Target, a NUDIX hydrolase from Pseudomonadota: MTPHLILIHKQSTSGRVRFLRFPHGVVGLAPLPAGTTVREDALPTVCAHPAAALQEVSAHLGIPVTNMASEAEFQAWVDSPDGPRQVMLAAFTTIDPPFDAAAAHDCKFIAMTEARGLPATELALMRKVYEYVLG

Starting nanobody binder, numbered sequentially along the chain: EVQLVESGGGLVQAGGSLRLSCAASGFIDDKVWFDWYRQAPGKQRVVVASIIGRNVTDYSNSVKGRFTISRDNAKNTVYLQMNSLKPEDTAVYYCAALDIIKSSGRINEYWGQGTQVTVSS

Predicted complex (target, then binder):
């Protein structure tokens, strides 16, 4: 099962939240299948293990796993044509976003005002993340 | 169906202030994602401020510290308070609402007609 993970950075001084954007969008490492819809409820099914997803991101970006932490209480589920999938959340624990590592892998950090152009499913997921982190 | 009408634009001296209003007809859920965009002559339309819910806000670097987005759910209105205005803030300002249908992730997008802001030096 391919893990789905959203990665954020929350600036400690300002509270500003940025999302790591891959070339295809904010849901990493692979895009969600076409036809995917976001659920408003949590499924009481087996959850993917967050440590495995963090190891994969660490390898992809060249960022130590210790610079990331899962947000285990965040729960988002989507319905894809091949069945339900979980979207996990993690945050970089560094003082600043790892801008150079992101740029080296064709990724960038985007803020709320930079989210337009993303797929509707990703905008819905971003809204859920904002509600979790800042609500 | 939501309709948006901007008002409050005009001519103002540099250093001055304006308050833009975006009145929404119909129901405005506190979870609707509102943006203020602006489009300067010959430039792309860009987001300058966003609000989700009551207090989740963000600003472009060019306006941060000078502009404040807010909403009044009782009046069904979103505001942009613009302080310390500069000539480069001259643009048509647009209010946009993104109503993200929760269960499907589909977006209904609504736009206002725009209101002109001109800042003279």
């Amino acid at each position: 099962m391919t893990p789905h993970l959203i990665l954020i950075h929350k600036q400690s001084t300002s509270g500003r939240v940025r999302f790591l954007r891959f070339p295809h969008g904010v849901v990493g490492l692979a895009p969600l299948p076409a036809g995917t819809t976001v659920r408003e409820d949590a499924l009481p099914t087996v959850c993917a293990h967050p440590a495995a997803a963090l190891q994969e991101v660490s390898a992809h970006l060249g960022i130590p796993v210790t610079n990331m932490a899962s947000e285990a209480e965040f729960q988002a589920w989507v319905d894809s044509p091949d069945g339900p999938r979980q979207v996990m959340l993690a945050a970089f624990t560094t003082i600043d976003p790892p801008f150079d590592a992101a740029a080296a892998h064709d990724c960038k950090f985007i803020a709320m005002t930079e989210a337009r152009g993303l797929p509707a499913t990703e905008l819905a997921l971003m809204r859920k993340v904002y509600e979790y982190v800042l609500g | 169906e939501v309709q948006l009408v901007e008002s409050g634009g005009g001519l103002v001296q540099a250093g001055g202030s304006l308050r833009l209003s975006c009145a929404a007809s119909g129901f405005i859920d506190d979870k609707v994602w509102f943006d203020w965009y602006r489009q300067a002559p010959g430039k792309q339309r860009v987001v300058v401020a966003s609000i989700i819910g009551r207090n989740v806000t963000d600003y472009s670097n060019s306006v941060k510290g000078r502009f404040t987005i807010s909403r009044d759910n009782a009046k069904n209105t979103v505001y942009l308070q613009m302080n310390s205005l500069k000539p480069e803030d001259t643009a048509v300002y647009y209010c946009a609402a993104l109503d993200i249908i929760k269960s499907s992730g589909r977006i209904n997008e609504y736009w206002g007609q725009g209101t002109q802001v001109t800042v003279s030096s």

All structures and changes in binding described here are computed predictions, not laboratory measurements.

## Mutant 1: K102T

Q: The binder's Lys102, in CDR3, lies against target Glu40 and close to target Arg127. How does K102T compare with the starting design, the first reference?

A: It ranks better and becomes the reference. Thr102 hydrogen-bonds to Glu40 and also touches target Val38, although binder Val56 and Ile107 each lose some packing. The gain probably comes from the new bond and from removing a positive charge beside Arg127.

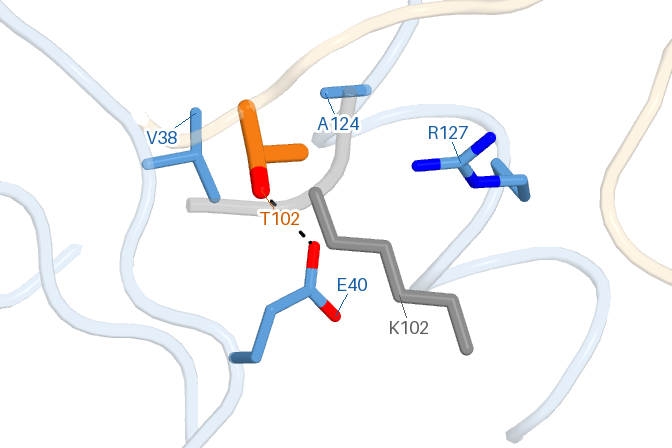
K102T, with the old side chain in gray, the new one in orange, and target Val38, Glu40, Ala124 and Arg127 in blue. Dashes in these pictures mark polar contacts in a single prediction; the text goes by what most predictions agree on, which may be fewer bonds.

## Mutant 2: S50D

Q: Ser50, in CDR2, touches target Met112 and hydrogen-bonds to target Arg116. What does S50D do?

A: It is predicted to destabilize the complex greatly, and no reliable binding pose emerges. Aspartate might seem a natural partner for Arg116, but binder Asp35 already pairs with it. Burying another negative charge beside Met112 may be too costly.

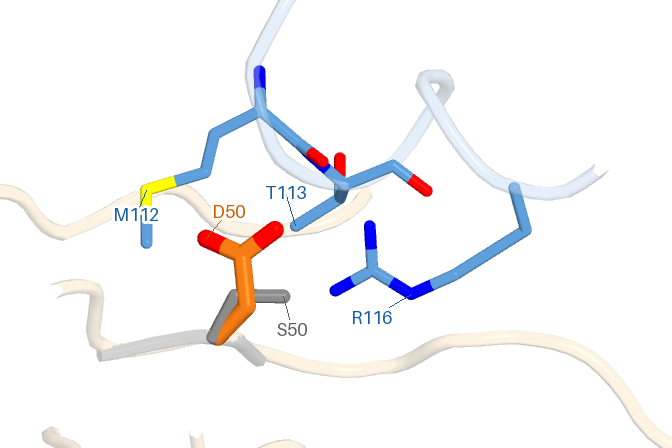
S50D overlaid on the reference pose, with target Met112, Thr113 and Arg116.

## Mutant 3: K31Y

Q: Lys31, in CDR1, rests against target Arg127 and hydrogen-bonds to it through its own backbone. How does K31Y fare?

A: It is inferior by the score. Tyr31 contacts target Arg127 and Glu131 but lacks the backbone bond. Elsewhere, binder Ile100 gains a backbone bond to Arg127, binder Asp58 reaches target Ala111, and binder Thr102 leaves target Val38. Lysine may be preferred for its charge, since it paired with Glu131 in the starting design.

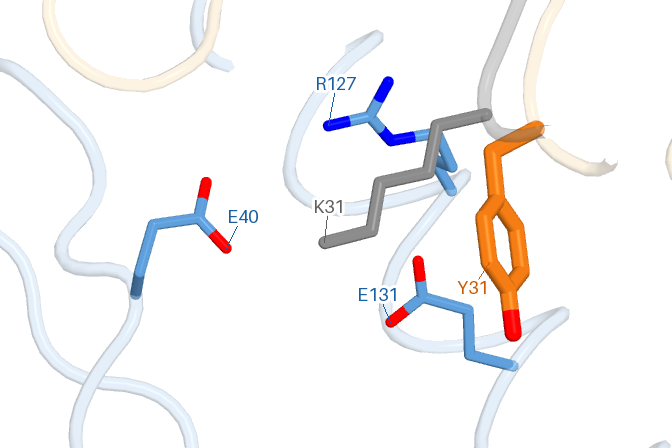
K31Y with target Glu40, Arg127 and Glu131.

## Mutant 4: T102R

Q: Binder Thr102 touches target Val38 and hydrogen-bonds to target Glu40. What follows from T102R?

A: The mutation is computed to be unfavorable, so threonine stays. Arg102 still touches Glu40 but forms no salt bridge, and both the hydrogen bond and the Val38 contact disappear. As with the original lysine, a long, positive side chain seems to suit this site less than a compact one.

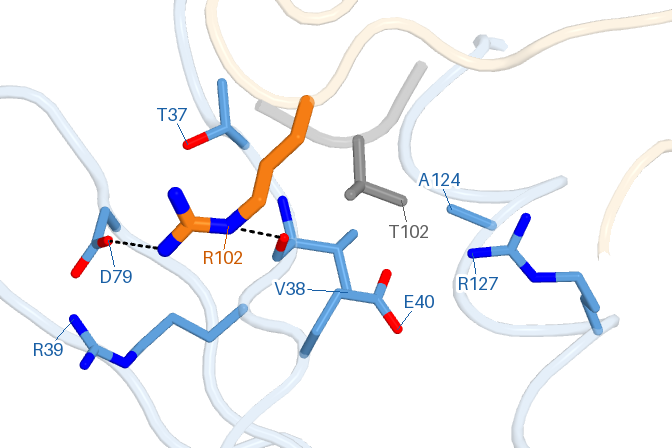
T102R among target residues including Val38, Glu40 and Arg127.

## Mutant 5: S50H and G105L

Q: Binder Ser50 contacts target Met112 and Arg116, while Gly105, in CDR3, only grazes target Thr37 and Ala120. What happens when S50H and G105L are combined?

A: The mutant ranks far worse and cannot be placed on the target with confidence. Histidine may crowd the space beside Met112, or leucine may strain the CDR3 loop, but their effects cannot be separated.

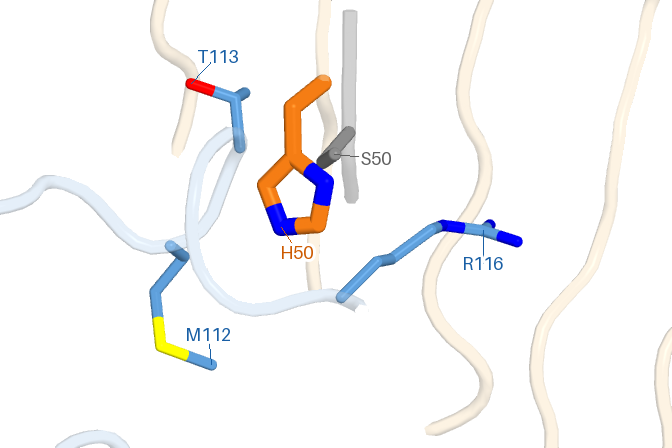
S50H with target Met112, Thr113 and Arg116.

## Mutant 6: K31A and D35S

Q: In CDR1, Lys31 contacts target Arg127, and Asp35 forms a salt bridge with target Arg116. What is the effect of K31A with D35S?

A: The pair is computed to be strongly unfavorable, leaving the pose uncertain. Loss of the charged partner for Arg116 is a plausible cause, though shortening Lys31 may also contribute.

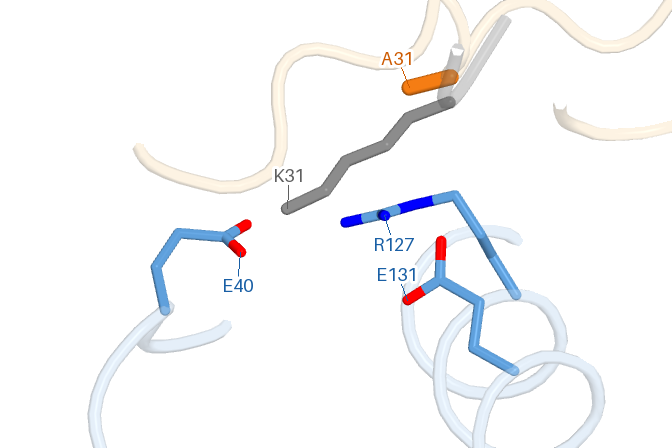
K31A with target Glu40, Arg127 and Glu131.

## Mutant 7: S103I

Q: Ser103, in CDR3, brushes target Thr37. Where does S103I rank?

A: It ranks about level with the reference and is not kept. Ile103 makes the same faint contact, so its added hydrophobic surface probably finds little to cover.

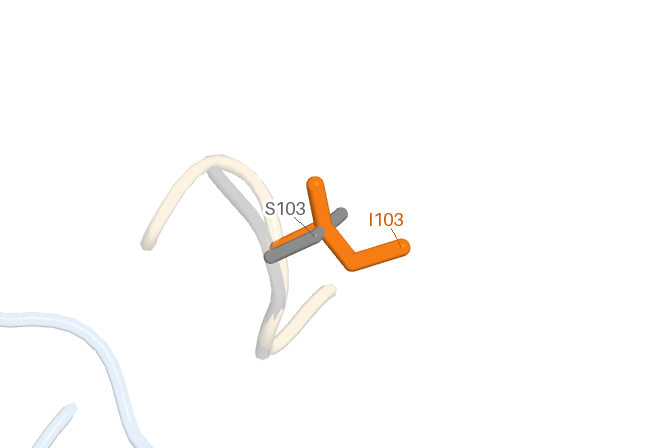
S103I, with no target residue near enough to be drawn.

## Mutant 8: D58S and T102N

Q: Asp58, in CDR2, forms a salt bridge with target Arg16 and lies against target Met112 and Thr113, hydrogen-bonding to their backbone and to the Thr113 side chain. Binder Thr102 contacts target Val38 and Glu40. How do D58S and T102N fare together?

A: They are predicted to destabilize the complex severely, and no dependable pose results. Serine lacks the charge and reach of aspartate, which could undo the network around Arg16. A cost from T102N cannot be excluded.

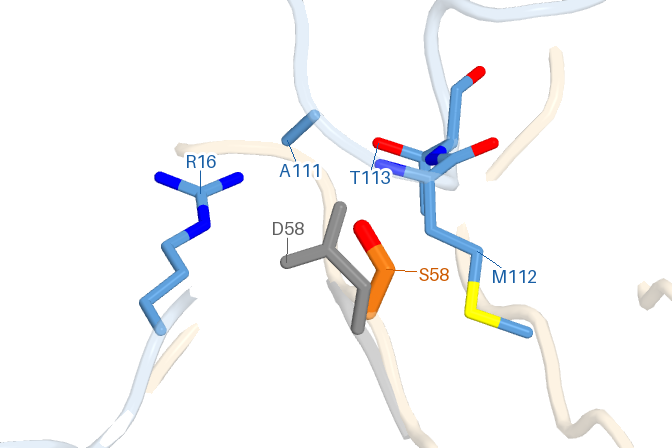
D58S overlaid on the reference pose, with target Arg16, Ala111, Met112 and Thr113.

## Mutant 9: I100N

Q: Ile100, in CDR3, sits on Ala120, Leu123 and Ala124 of a target helix. What does I100N change?

A: The mutant is far inferior by the score. Asn100 has no lasting contact with the target, and binder Thr102 loses its contact with target Val38 and its bond to target Glu40, although binder Ile107 now reaches Leu123. Asparagine is similar in size to isoleucine, so its polarity is the likely mismatch with this nonpolar patch.

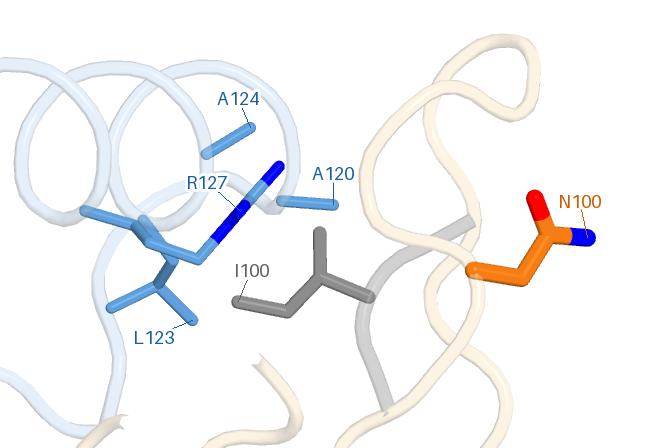
I100N with target Ala120, Leu123, Ala124 and Arg127.

## Mutant 10: S103Y

Q: Binder Ser103 lies just within reach of target Thr37. What does an aromatic ring do here, in S103Y?

A: The ranking hardly moves, and serine is retained. Tyr103 also only skims Thr37. Together with S103I, this suggests a tolerant position at the edge of the interface.

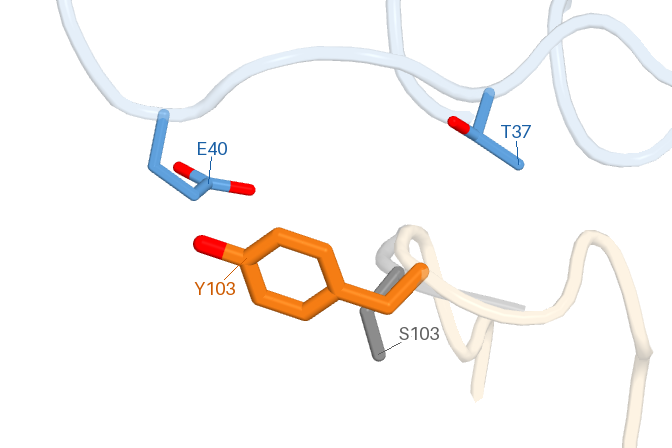
S103Y with target Thr37 and Glu40.

## Mutant 11: V56I

Q: Val56, in CDR2, leans on the target's helical residues Tyr130 and Leu134. How does V56I compare?

A: It is predicted to stabilize the complex and joins K102T in the reference. Ile56 keeps those contacts and extends to target Glu131. Binder Ile100 also gains contact with target Arg127, while binder Asp58 loses its bond to the side chain of target Thr113. The extra carbon probably fills the space along the helix more fully while preserving the hydrophobic, branched shape.

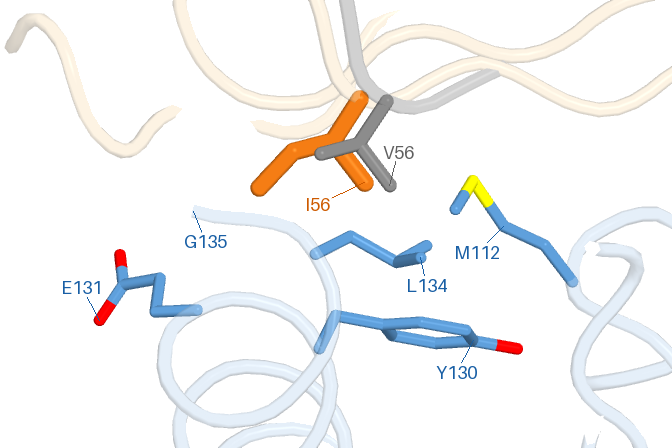
V56I with target Met112, Tyr130, Glu131, Leu134 and Gly135.

## Mutant 12: D58N

Q: Binder Asp58 still pairs with target Arg16 and bonds to the backbone of target Met112 and Thr113. What is the result of D58N alone?

A: It ranks far below the reference, with no trustworthy pose. Asparagine has nearly the same shape but is neutral, and it replaces an oxygen that accepts hydrogen bonds with a group that donates them. The carboxylate itself therefore appears important, consistent with the mutant containing D58S.

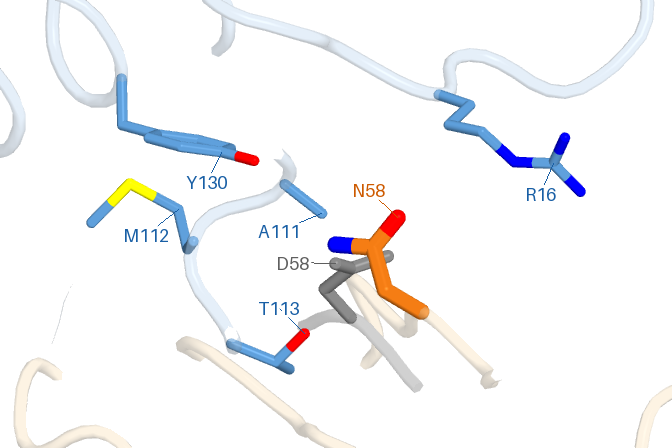
D58N among target residues including Arg16, Met112 and Thr113.

## Mutant 13: W33E and D58T

Q: Trp33, in CDR1, contacts target Met112, Ala115, Arg116, Leu123 and Tyr130, and binder Asp58 engages target Arg16, Met112 and Thr113. What comes of W33E with D58T?

A: The combination is computed to be highly unfavorable, and its placement is unresolved. Glutamate puts a charge where a broad ring covered a largely hydrophobic surface, while threonine removes the carboxylate facing Arg16. Either could account for the loss.

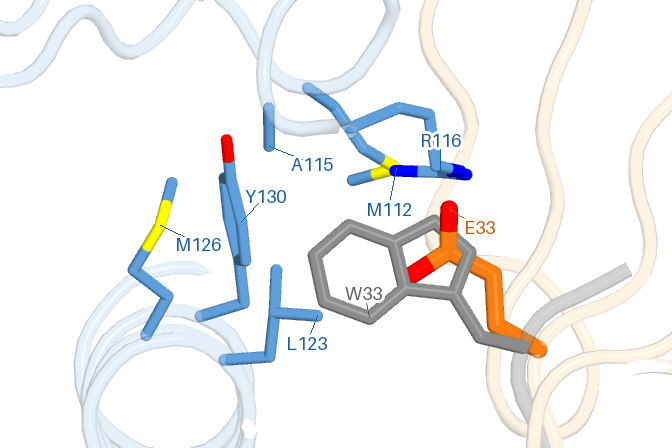
W33E overlaid on the reference pose, with target residues including Met112, Ala115, Arg116, Leu123 and Tyr130.

## Mutant 14: V32W and G105A

Q: Val32, in CDR1, has no persistent target contact, and binder Gly105 lightly touches target Thr37 and Ala120. How do V32W and G105A perform together?

A: The mutant is superior by the score, and both mutations enter the reference. Trp32 likewise makes no persistent contact, and Ala105 only grazes target Thr36, Thr37 and Ala120. Target Arg116 now rests against the binder's framework Tyr37 instead of binder Trp33. These contacts do not clearly explain the gain. A change in loop shape or stiffness is possible, and neither mutation can be credited alone.

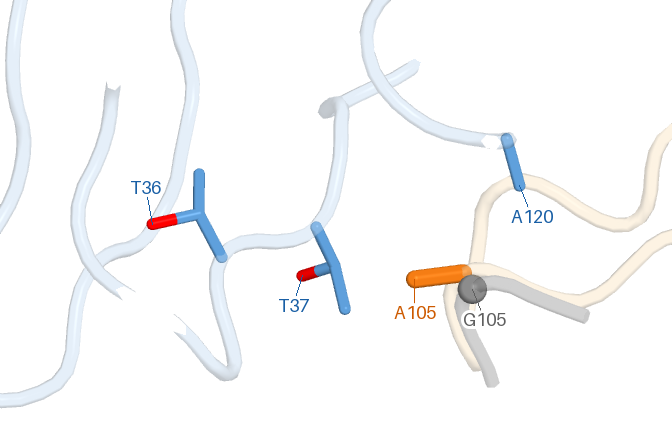
G105A with target Thr36, Thr37 and Ala120.

## Mutant 15: T102P

Q: Binder Thr102 continues to touch target Val38 and hydrogen-bond to target Glu40. What does T102P bring?

A: It is computed to be roughly neutral and is not adopted. Pro102 gives up Glu40 but touches target Val38 and Ala124, and a hydrogen bond links its backbone to that of Val38. The backbone of binder Ile100 also bonds to target Arg127. These gains seem to offset the loss, fitting a preference for compact residues here.

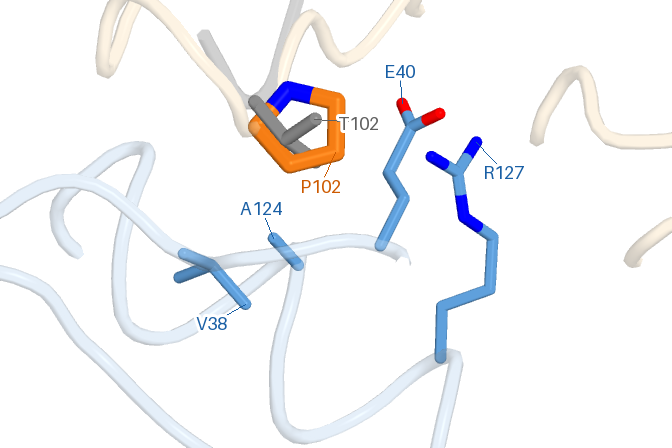
T102P with target Val38, Glu40, Ala124 and Arg127.

## Mutant 16: S50T and I51M

Q: In CDR2, Ser50 rests against target Met112, which its neighbor Ile51 scarcely reaches. How does S50T with I51M rank?

A: The two are about equal to the reference by the score, and neither is kept. Thr50 adds contact with target Thr113 and a hydrogen bond to target Arg116, while Met51 stays marginal. Binder Trp33 and Ile56 gain packing, and binder Tyr37 and Asp58 lose some, so the changes may cancel. Position 50 seems to accept another small hydroxyl side chain, at least in this pairing.

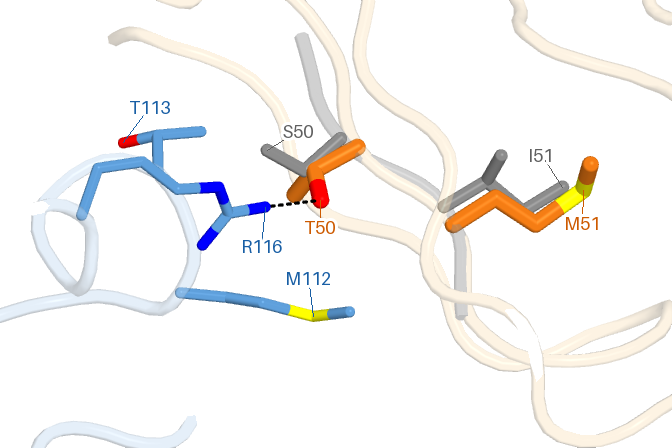
S50T and I51M with target Met112, Thr113 and Arg116.

## The best-ranked design

The overall best is mutant 14, which carries V32W, V56I, K102T and G105A and ranks far better than the starting design.

Its sequence: EVQLVESGGGLVQAGGSLRLSCAASGFIDDKWWFDWYRQAPGKQRVVVASIIGRNITDYSNSVKGRFTISRDNAKNTVYLQMNSLKPEDTAVYYCAALDIITSSARINEYWGQGTQVTVSS

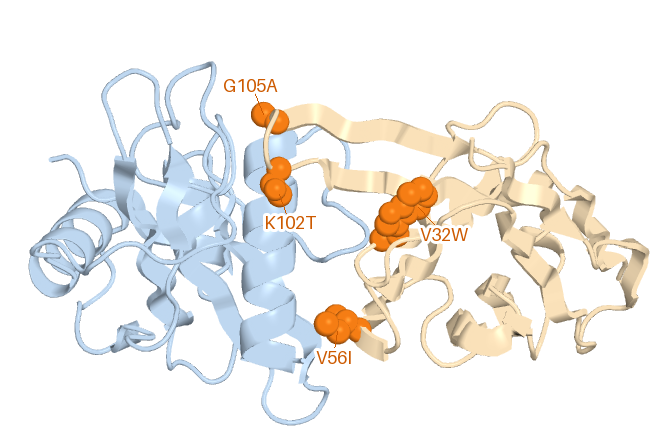
The whole final complex, with the target in pale blue, the binder in pale orange, and side chains that differ from the start as orange spheres.

## What this target wants from a binder

The predictions favor acidic side chains facing target Arg16 and Arg116. The clearest case is binder Asp58, which pairs with Arg16 and bonds to the backbone of target Met112; even asparagine is a poor substitute. Binder Asp35 pairs with Arg116, though it is changed only in a double mutant.

They also favor hydrophobic cover for target Met112 and the helical surface from Ala120 to Leu134. The binder supplies this through the aromatic Trp33 and the aliphatic Ile52, Ile56, Ile100 and Ile107, with single mutations supporting isoleucine at 56 and 100. Elsewhere in the binder, the preferred choices are a compact threonine or proline at 102, a small hydroxyl side chain at 50, lysine over tyrosine at 31, and Trp32 with Ala105 as a pair. Position 103 tolerates larger residues without predicted benefit.

The rankings argue against long, positive side chains at binder position 102, loss of the carboxylate at 58, a polar residue such as asparagine at 100, and aspartate at 50. W33E, D35S, S50H and G105L also warrant caution, although each appears only alongside another mutation.